Fitting a nanobody to a helical face of a fungal A/B barrel protein

A helical surface rich in alanine poses an awkward chemical problem. Its methyl groups give a binder little to grip, and the charged side chains among them are costly to bury without a partner. The site considered here, on a stress-response A/B barrel domain-containing protein from Agaricomycetes, had this character, and the binder was a nanobody of 112 residues. All structures and effects on binding described here were inferred by computation, and none was observed in an experiment.

Target sequence: MSTTSADPAISRFLGFKFKEGTTDEQKANAVKGLFKLYEDLARYVNQGPVGGKSLAQGPSRRFDYMFTVEFKNAAARDAFSASPEHEGGKTRLAPIVEDVLAYDYVKEEYGF

Starting nanobody sequence: EVQLVESGGGLVQAGGSLRLSCVASGITLDSDVMAWYRQPPGNERDWVATIIKYGTDYADSVKGRFTVSRDNAKNTLYLQMNSLEPEDTATYYCWDSTSKIWGQGTLVTVSS

Structure prediction before any mutation:
């Protein structure tokens, strides 16, 4: 049986797919910008981003880079997403990003 | 057209108080997240305060001195600034998460 706290931390799983023709320099700058964004908004964040380039192969590959993040709680996650820093990050990435995956969840403990 | 207009800035002696206003037009201010930022001369824009539906949060440098609030009937976000210090000198901007825009800014100068 899993349990959660009344105001639990929120985990986020991120994936990025870059448009065809995006250079390695553009990808590196995008990853640098992601880390800068999380530094600027560290007040909302417990951990991350942690991740890197996908090892997926073949036709099942969807995303090029994958990261995990943990927010302090739902209010922190919402304030992060609503921030001008986050909007600036989205605007800078839009020209080179084809798709973004973002799934939020609460870590559950299964007592087995 | 959607606009945010800050007002209430000016010159004040250290230890004084000011109340800043941010009035929205073209939208109703009922956004989940709004914030105040400030840009000291020659520096980057820094976070000051955030108001969300169920709470407020402040930068460490202003806690206990500044209070963010809003009056949805007047379509206005406020920042009450007490015990002002010379380091509070900056142009103050409001941010609205729904419209994703900044105001034009209002200058606060705190003299010794």
């Amino acid at each position: 049986m899993s349990t959660t706290s009344a105001d639990p931390a929120i985990s986020r799983f991120l994936g990025f797919k870059f448009k065809e023709g995006t250079t390695d320099e553009q990808k590196a700058n995008a990853v640098k910008g992601l880390f800068k964004l999380y530094e600027d908004l560290a007040r909302y964040v417990n951990q991350g981003p942690v991740g890197g380039k996908s090892l997926a192969q073949g036709p099942s590959r969807r995303f090029d880079y994958m990261f995990t993040v943990e927010f302090k709680n739902a209010a922190a996650r919402d304030a992060f997403s609503a921030s001008p820093e986050h909007e600036g990050g989205k605007t800078r990435l839009a020209p080179i990003v084809e798709d973004v995956l973002a799934y939020d969840y609460v870590k559950e403990e299964y007592g087995f | 057209e959607v606009q945010l207009v800050e007002s209430g800035g000016g010159l004040v002696q250290a230890g004084g108080s000011l109340r800043l206003s941010c009035v929205a037009s073209g939208i109703t201010l009922d956004s989940d997240v709004m914030a105040w930022y400030r840009q000291p001369p020659g520096n980057e824009r820094d976070w000051v305060a955030t108001i969300i539906k169920y709470g407020t949060d402040y930068a460490d440098s202003v806690k206990g001195r500044f209070t963010v609030s809003r009056d949805n009937a007047k379509n206005t976000l406020y920042l009450q600034m007490n015990s002002l210090e010379p380091e509070d000198t900056a142009t103050y901007y409001c941010w609205d998460s729904t419209s994703k825009i900044w105001g034009q800014g209002t200058l606060v100068t705190v003299s010794s």

Residues are numbered sequentially along each chain, without an antibody numbering scheme. In the starting model, the nanobody's CDR3 residue W95 lay against target S83, P84 and E87 and made a hydrogen bond to the backbone of A82. Framework residues Y37 and W102 also met target P84, with Y37 hydrogen bonding to E85, while K100 in CDR3 formed a salt bridge with target E87. Binder V33, I52 and S97 covered the target alanines A75, A79 and A82 between them, and framework W47 rested on target R43. Each mutant was made from, and compared with, the best design so far, called the working design.

The S99A mutation in CDR3 left predicted binding unchanged. Neither serine nor alanine kept a steady contact with the target, so removing the hydroxyl apparently cost the interface nothing. The starting sequence remained the working design.

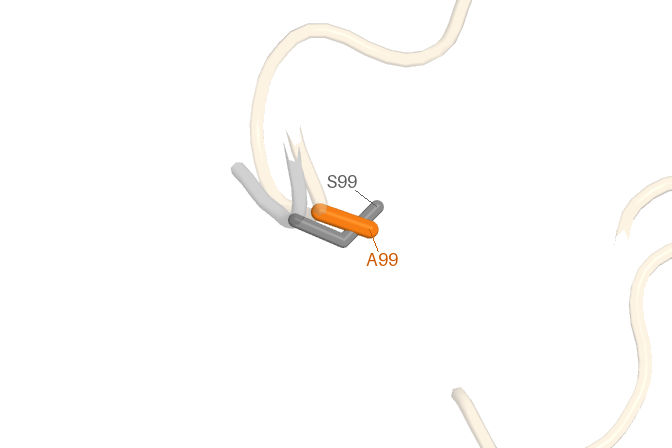
S99A, with no target residue near enough to draw; close-ups show the old side chain in gray, the new in orange and target residues in blue. The close-ups each come from a single predicted structure, whose polar contacts are dashed; the text follows the consensus of the predictions, so the two can differ.

The K100Y mutant was predicted to bind far worse and was discarded. Lysine had lain along target E87 and paired with its carboxylate, although it also came near the positive charge of target K90. With tyrosine, no reliable binding arrangement emerged. A neutral ring cannot form a salt bridge, and the result suggested that the attraction to E87 outweighed any repulsion from K90.

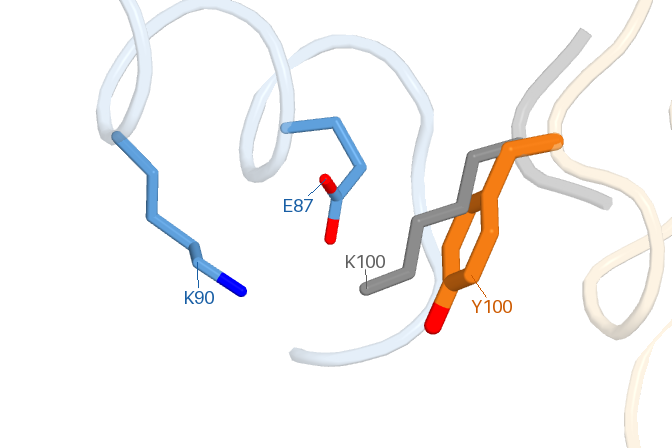
K100Y with target E87 and K90.

For S97V, also in CDR3, predicted affinity fell sharply. The small serine had sat against target A82, whereas the valine mutant could not be placed on the target with confidence. Valine might seem a natural partner for alanine, but its branched side chain may have needed more room than was available. Serine was retained.

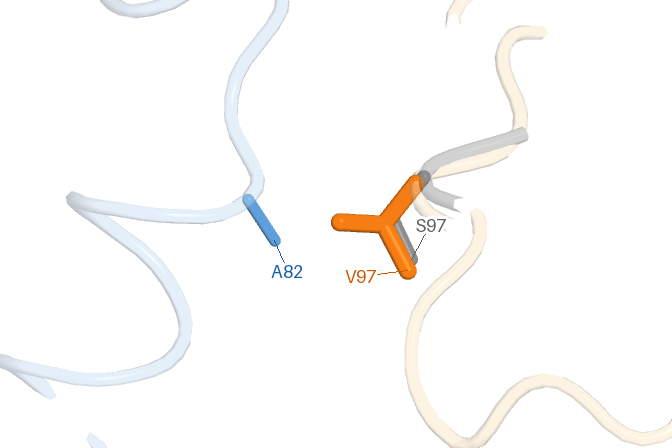
S97V laid onto the earlier design's pose, with target A82.

With S31N in CDR1, predicted affinity was higher. Neither the old nor the new side chain touched the target consistently, so the contacts did not explain the gain, although an effect on loop shape was possible. This mutant became the working design.

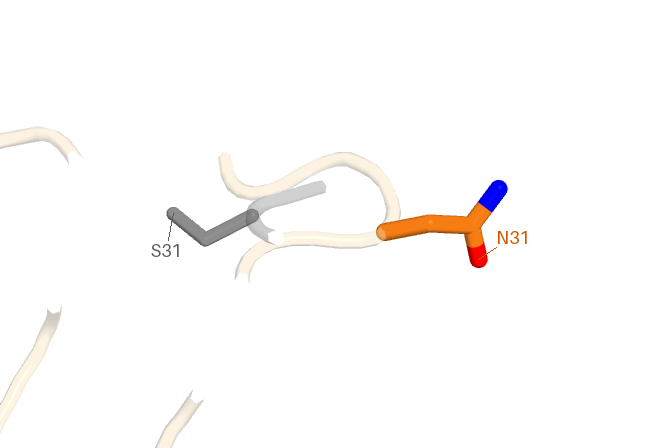
S31N, with no target residue near enough to draw.

The CDR2 mutation I52T had essentially no predicted effect. Isoleucine had rested on target A75, while the smaller threonine only grazed A79, and binder Y54 now met A75. One contact may have compensated for the other. The working design kept I52.

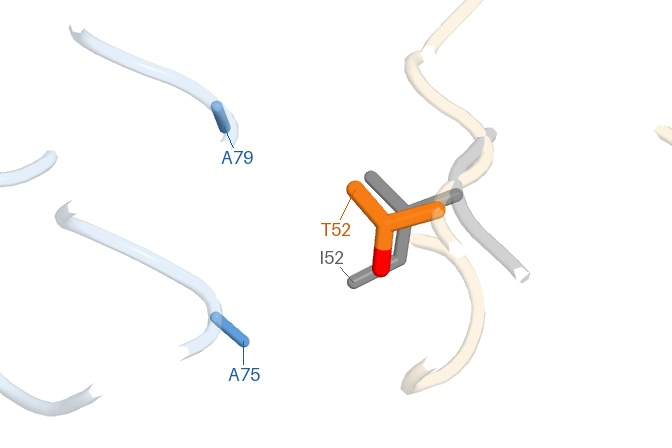
I52T with target A75 and A79.

Predicted binding was greatly reduced by S97R. The serine contact with target A82 gave way to a model with no dependable placement of the binder. Arginine and valine differ in charge and shape, but both are larger than serine, which supported the inference that space here was tight. The mutation was dropped.

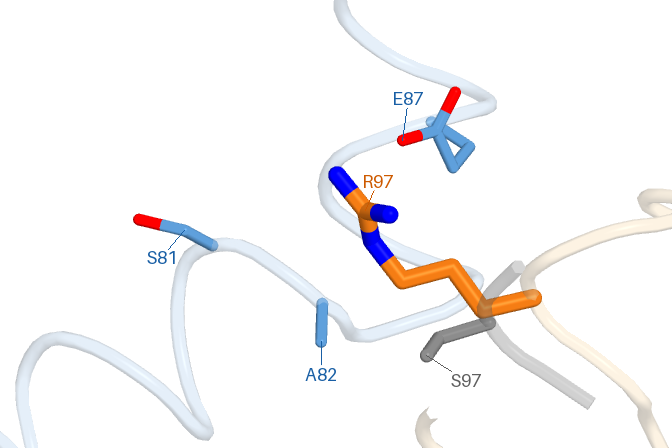
S97R with target S81, A82 and E87.

The double mutant D30S/D57L was predicted to bind better. Position 30 in CDR1 had no lasting target contact before or after. In CDR2, D57 had likewise made none, but leucine reached the target's Y44, and an aliphatic side chain suits an aromatic ring better than a carboxylate does. The pair also removed two negative charges from a binder facing a partly acidic site. Either mutation could have contributed, since neither was tested alone, and both joined S31N in the working design.

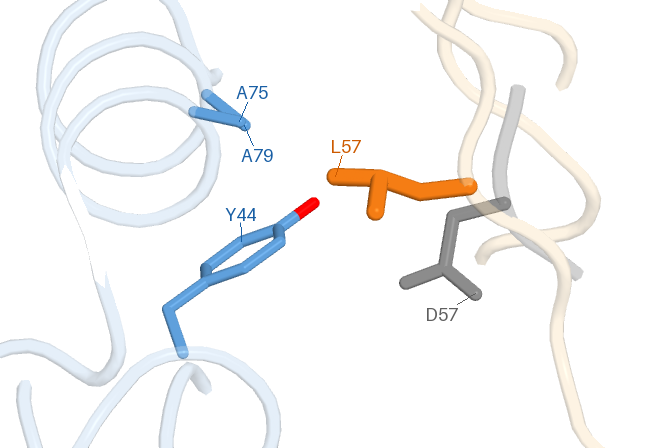
D57L with target Y44, A75 and A79.

The predicted effect of W95I was strongly negative. Tryptophan had spanned target S83, P84 and E87 while hydrogen bonding to the A82 backbone, and with isoleucine the complex could not be modelled confidently. Isoleucine is hydrophobic but has neither a broad, flat face nor a side-chain hydrogen bond donor, so hydrophobicity alone seemed insufficient. W95 was kept.

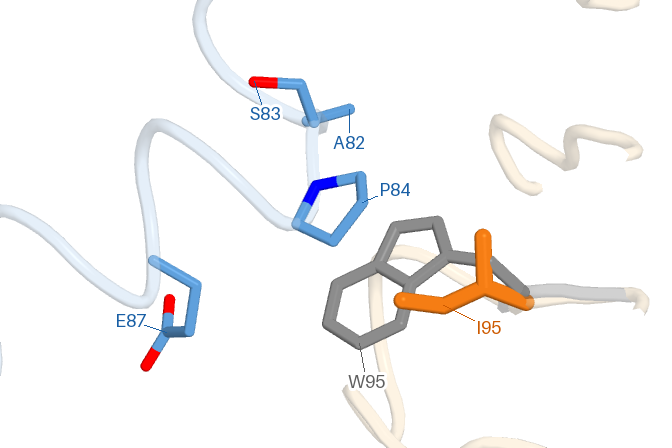
W95I laid onto the earlier design's pose, with target A82, S83, P84 and E87.

For V33E/S97G, predicted affinity was much lower. In CDR1, glutamate preserved the contact that valine had made with target A82, but it brought a negative charge close to target D78. Glycine at 97 scarcely reached A82, where serine had sat snugly. Elsewhere, binder T50 gained a hydrogen bond to target Y44, and binder K100 no longer lay near target K90, but these changes did not rescue the mutant. Charge repulsion, lost packing and a looser CDR3 were all plausible causes that could not be separated. Neither mutation was carried forward.

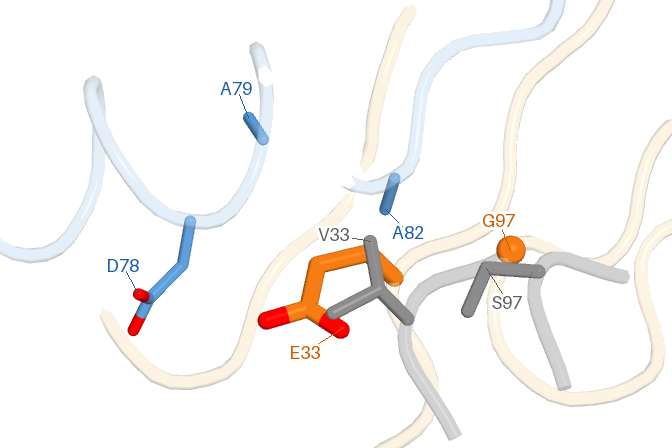
V33E/S97G with target D78, A79 and A82.

With W95R, predicted affinity dropped steeply. The tryptophan's backbone hydrogen bond and its contacts from target S83 to E87 had no clear replacement, because the mutant's position on the target was uncertain. Arginine can donate hydrogen bonds and might have paired with E87, but it evidently could not stand in for the rigid indole. The working design stayed as it was.

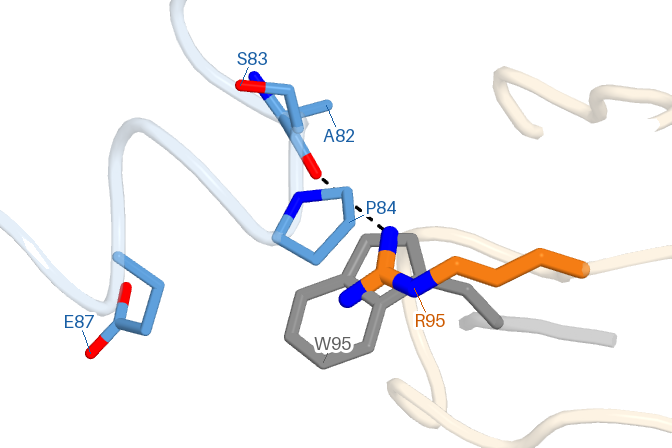
W95R with target A82, S83, P84 and E87.

Predicted binding was about the same after L57F. Leucine had touched target Y44 alone, whereas phenylalanine also reached A75, A76 and A79, and binder T50 gained a hydrogen bond to Y44. The position thus accepted either hydrophobic side chain, but a wider set of contacts did not translate into higher predicted affinity. Leucine was retained.

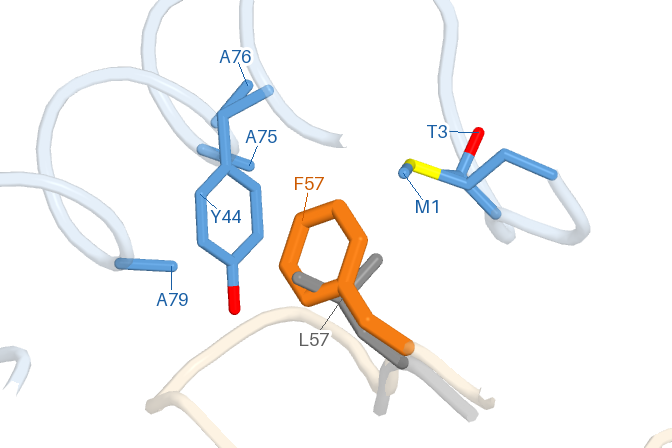
L57F with nearby target residues including Y44, A75, A76 and A79.

The T50S/K100S mutant was predicted to bind much worse. T50 in CDR2 had only brushed target Y44 and A79, while K100 had supplied the salt bridge to E87, and the mutant gave no trustworthy model of the complex. Loss of the lysine's charge would account for both this result and that of K100Y, though a contribution from T50S could not be excluded. Both mutations were discarded.

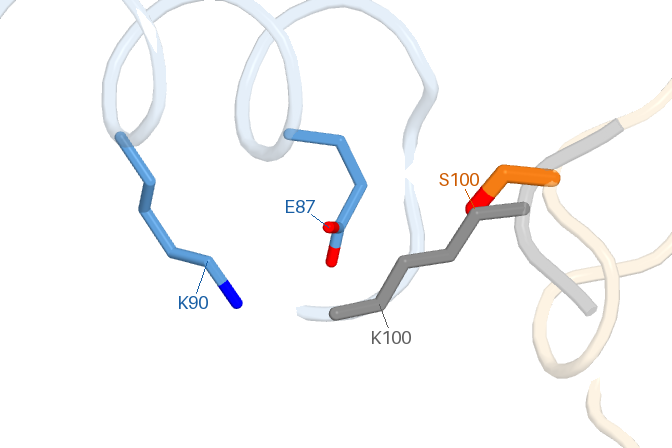
K100S with target E87 and K90.

Y54F in CDR2 made no appreciable difference to predicted affinity. In this working design the tyrosine had no steady hold on the target, and phenylalanine gained none, so the hydroxyl appeared dispensable. Y54 stayed.

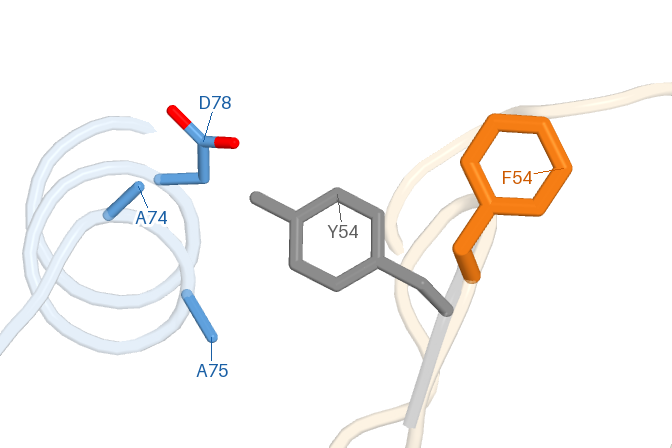
Y54F with target A74, A75 and D78.

For Y54R, the predicted effect was neutral. Arginine might have paired with the nearby target D78, but like tyrosine it formed no persistent contact. Placing an opposite charge in the neighborhood did not ensure a salt bridge, and the mutation was not adopted.

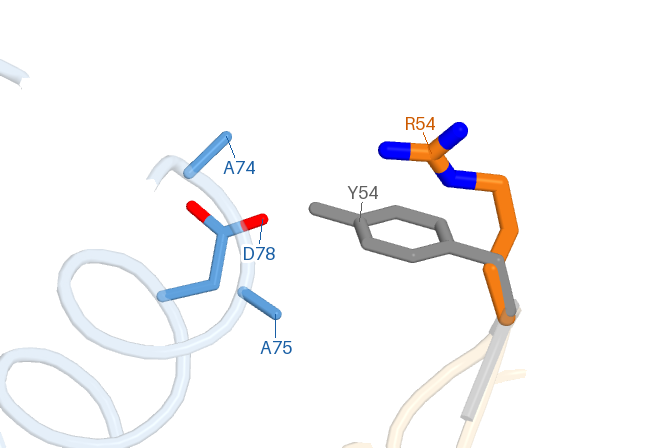
Y54R with target A74, A75 and D78.

The L29I mutant in CDR1 was predicted to bind about as well as the working design. It exchanged one hydrophobic isomer for another, and neither engaged the target steadily. Leucine remained.

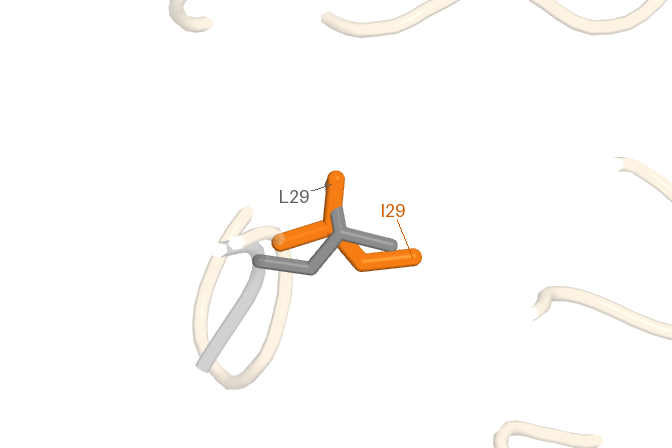
L29I, with no target residue near enough to draw.

W95K had a large negative predicted effect and was set aside. Where tryptophan had covered target S83, P84 and E87 and bonded to the A82 backbone, lysine yielded no convincing complex. Isoleucine, arginine and lysine had now all fared similarly, suggesting that the position needed what indole combines: a wide aromatic surface and a rigidly held donor.

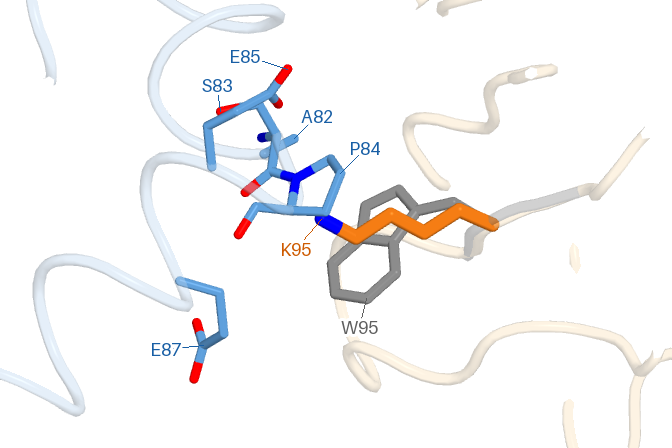
W95K laid onto the earlier design's pose, with target A82, S83, P84, E85 and E87.

When I52T was made in the working design that now carried D30S/D57L, predicted affinity rose. Isoleucine had touched only target A75, whereas threonine met both A75 and D78, and its small, partly polar side chain plausibly suited this border between a methyl group and a carboxylate. Binder W47 gained packing and a hydrogen bond with target Y44, and binder T50 settled against A79, as though the surrounding surface had seated more closely. The same mutation had been neutral earlier, so its value appeared to depend on the changes made since. It was adopted.

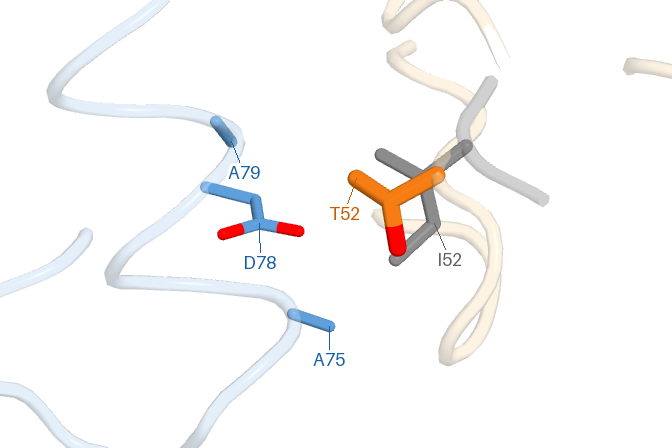
I52T with target A75, D78 and A79.

For Y54V/L57G, predicted binding was reduced. In the working design, Y54 now lay across target A74, A75 and D78, and L57 against Y44 and A75. Valine made only glancing contact with A75, and glycine lost steady contact altogether. The contacts of binder W47 with Y44 and of binder T50 with A79 also disappeared. Shrinking both side chains probably left this end of the interface poorly supported, though the loss could not be assigned to either alone. The pair was rejected.

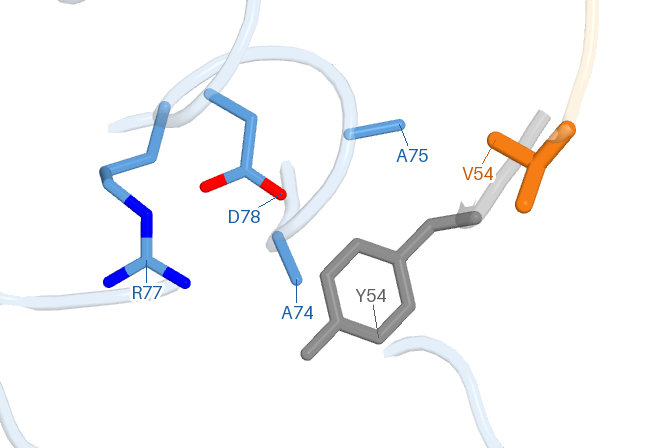
Y54V with target A74, A75, R77 and D78.

The best design overall was therefore D30S/S31N/I52T/D57L. It was predicted to bind far better than the starting nanobody, and its interface was modelled with confidence.

Final nanobody sequence: EVQLVESGGGLVQAGGSLRLSCVASGITLSNDVMAWYRQPPGNERDWVATITKYGTLYADSVKGRFTVSRDNAKNTLYLQMNSLEPEDTATYYCWDSTSKIWGQGTLVTVSS

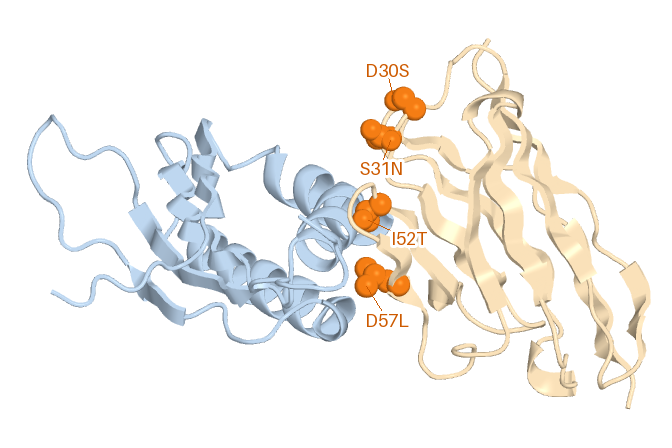
The final complex, with the target in pale blue, the binder in pale orange and side chains that differ from the start as orange spheres.

The predictions favored a binder that preserved its hold on the target's A82 to E87 stretch. This meant tryptophan at binder position 95 for the A82 backbone, S83 and P84, a small serine at 97 against A82, and lysine at 100 for E87. Binder Y37 and W102 completed the cover over P84, although neither was varied. Toward target Y44 and the A74 to A79 stretch, the favored combination was a hydrophobic leucine or phenylalanine at 57, a compact threonine at 52 and tyrosine at 54, supported by W47 and T50. Binder S30 and N31 accompanied predicted gains without steady contacts of their own. The predictions argued against replacing W95, enlarging S97 or removing the charge of K100. Less certainly, because the mutations came in pairs, they also disfavored an acidic side chain at 33 near target D78, glycine at 97, and small side chains at both 54 and 57.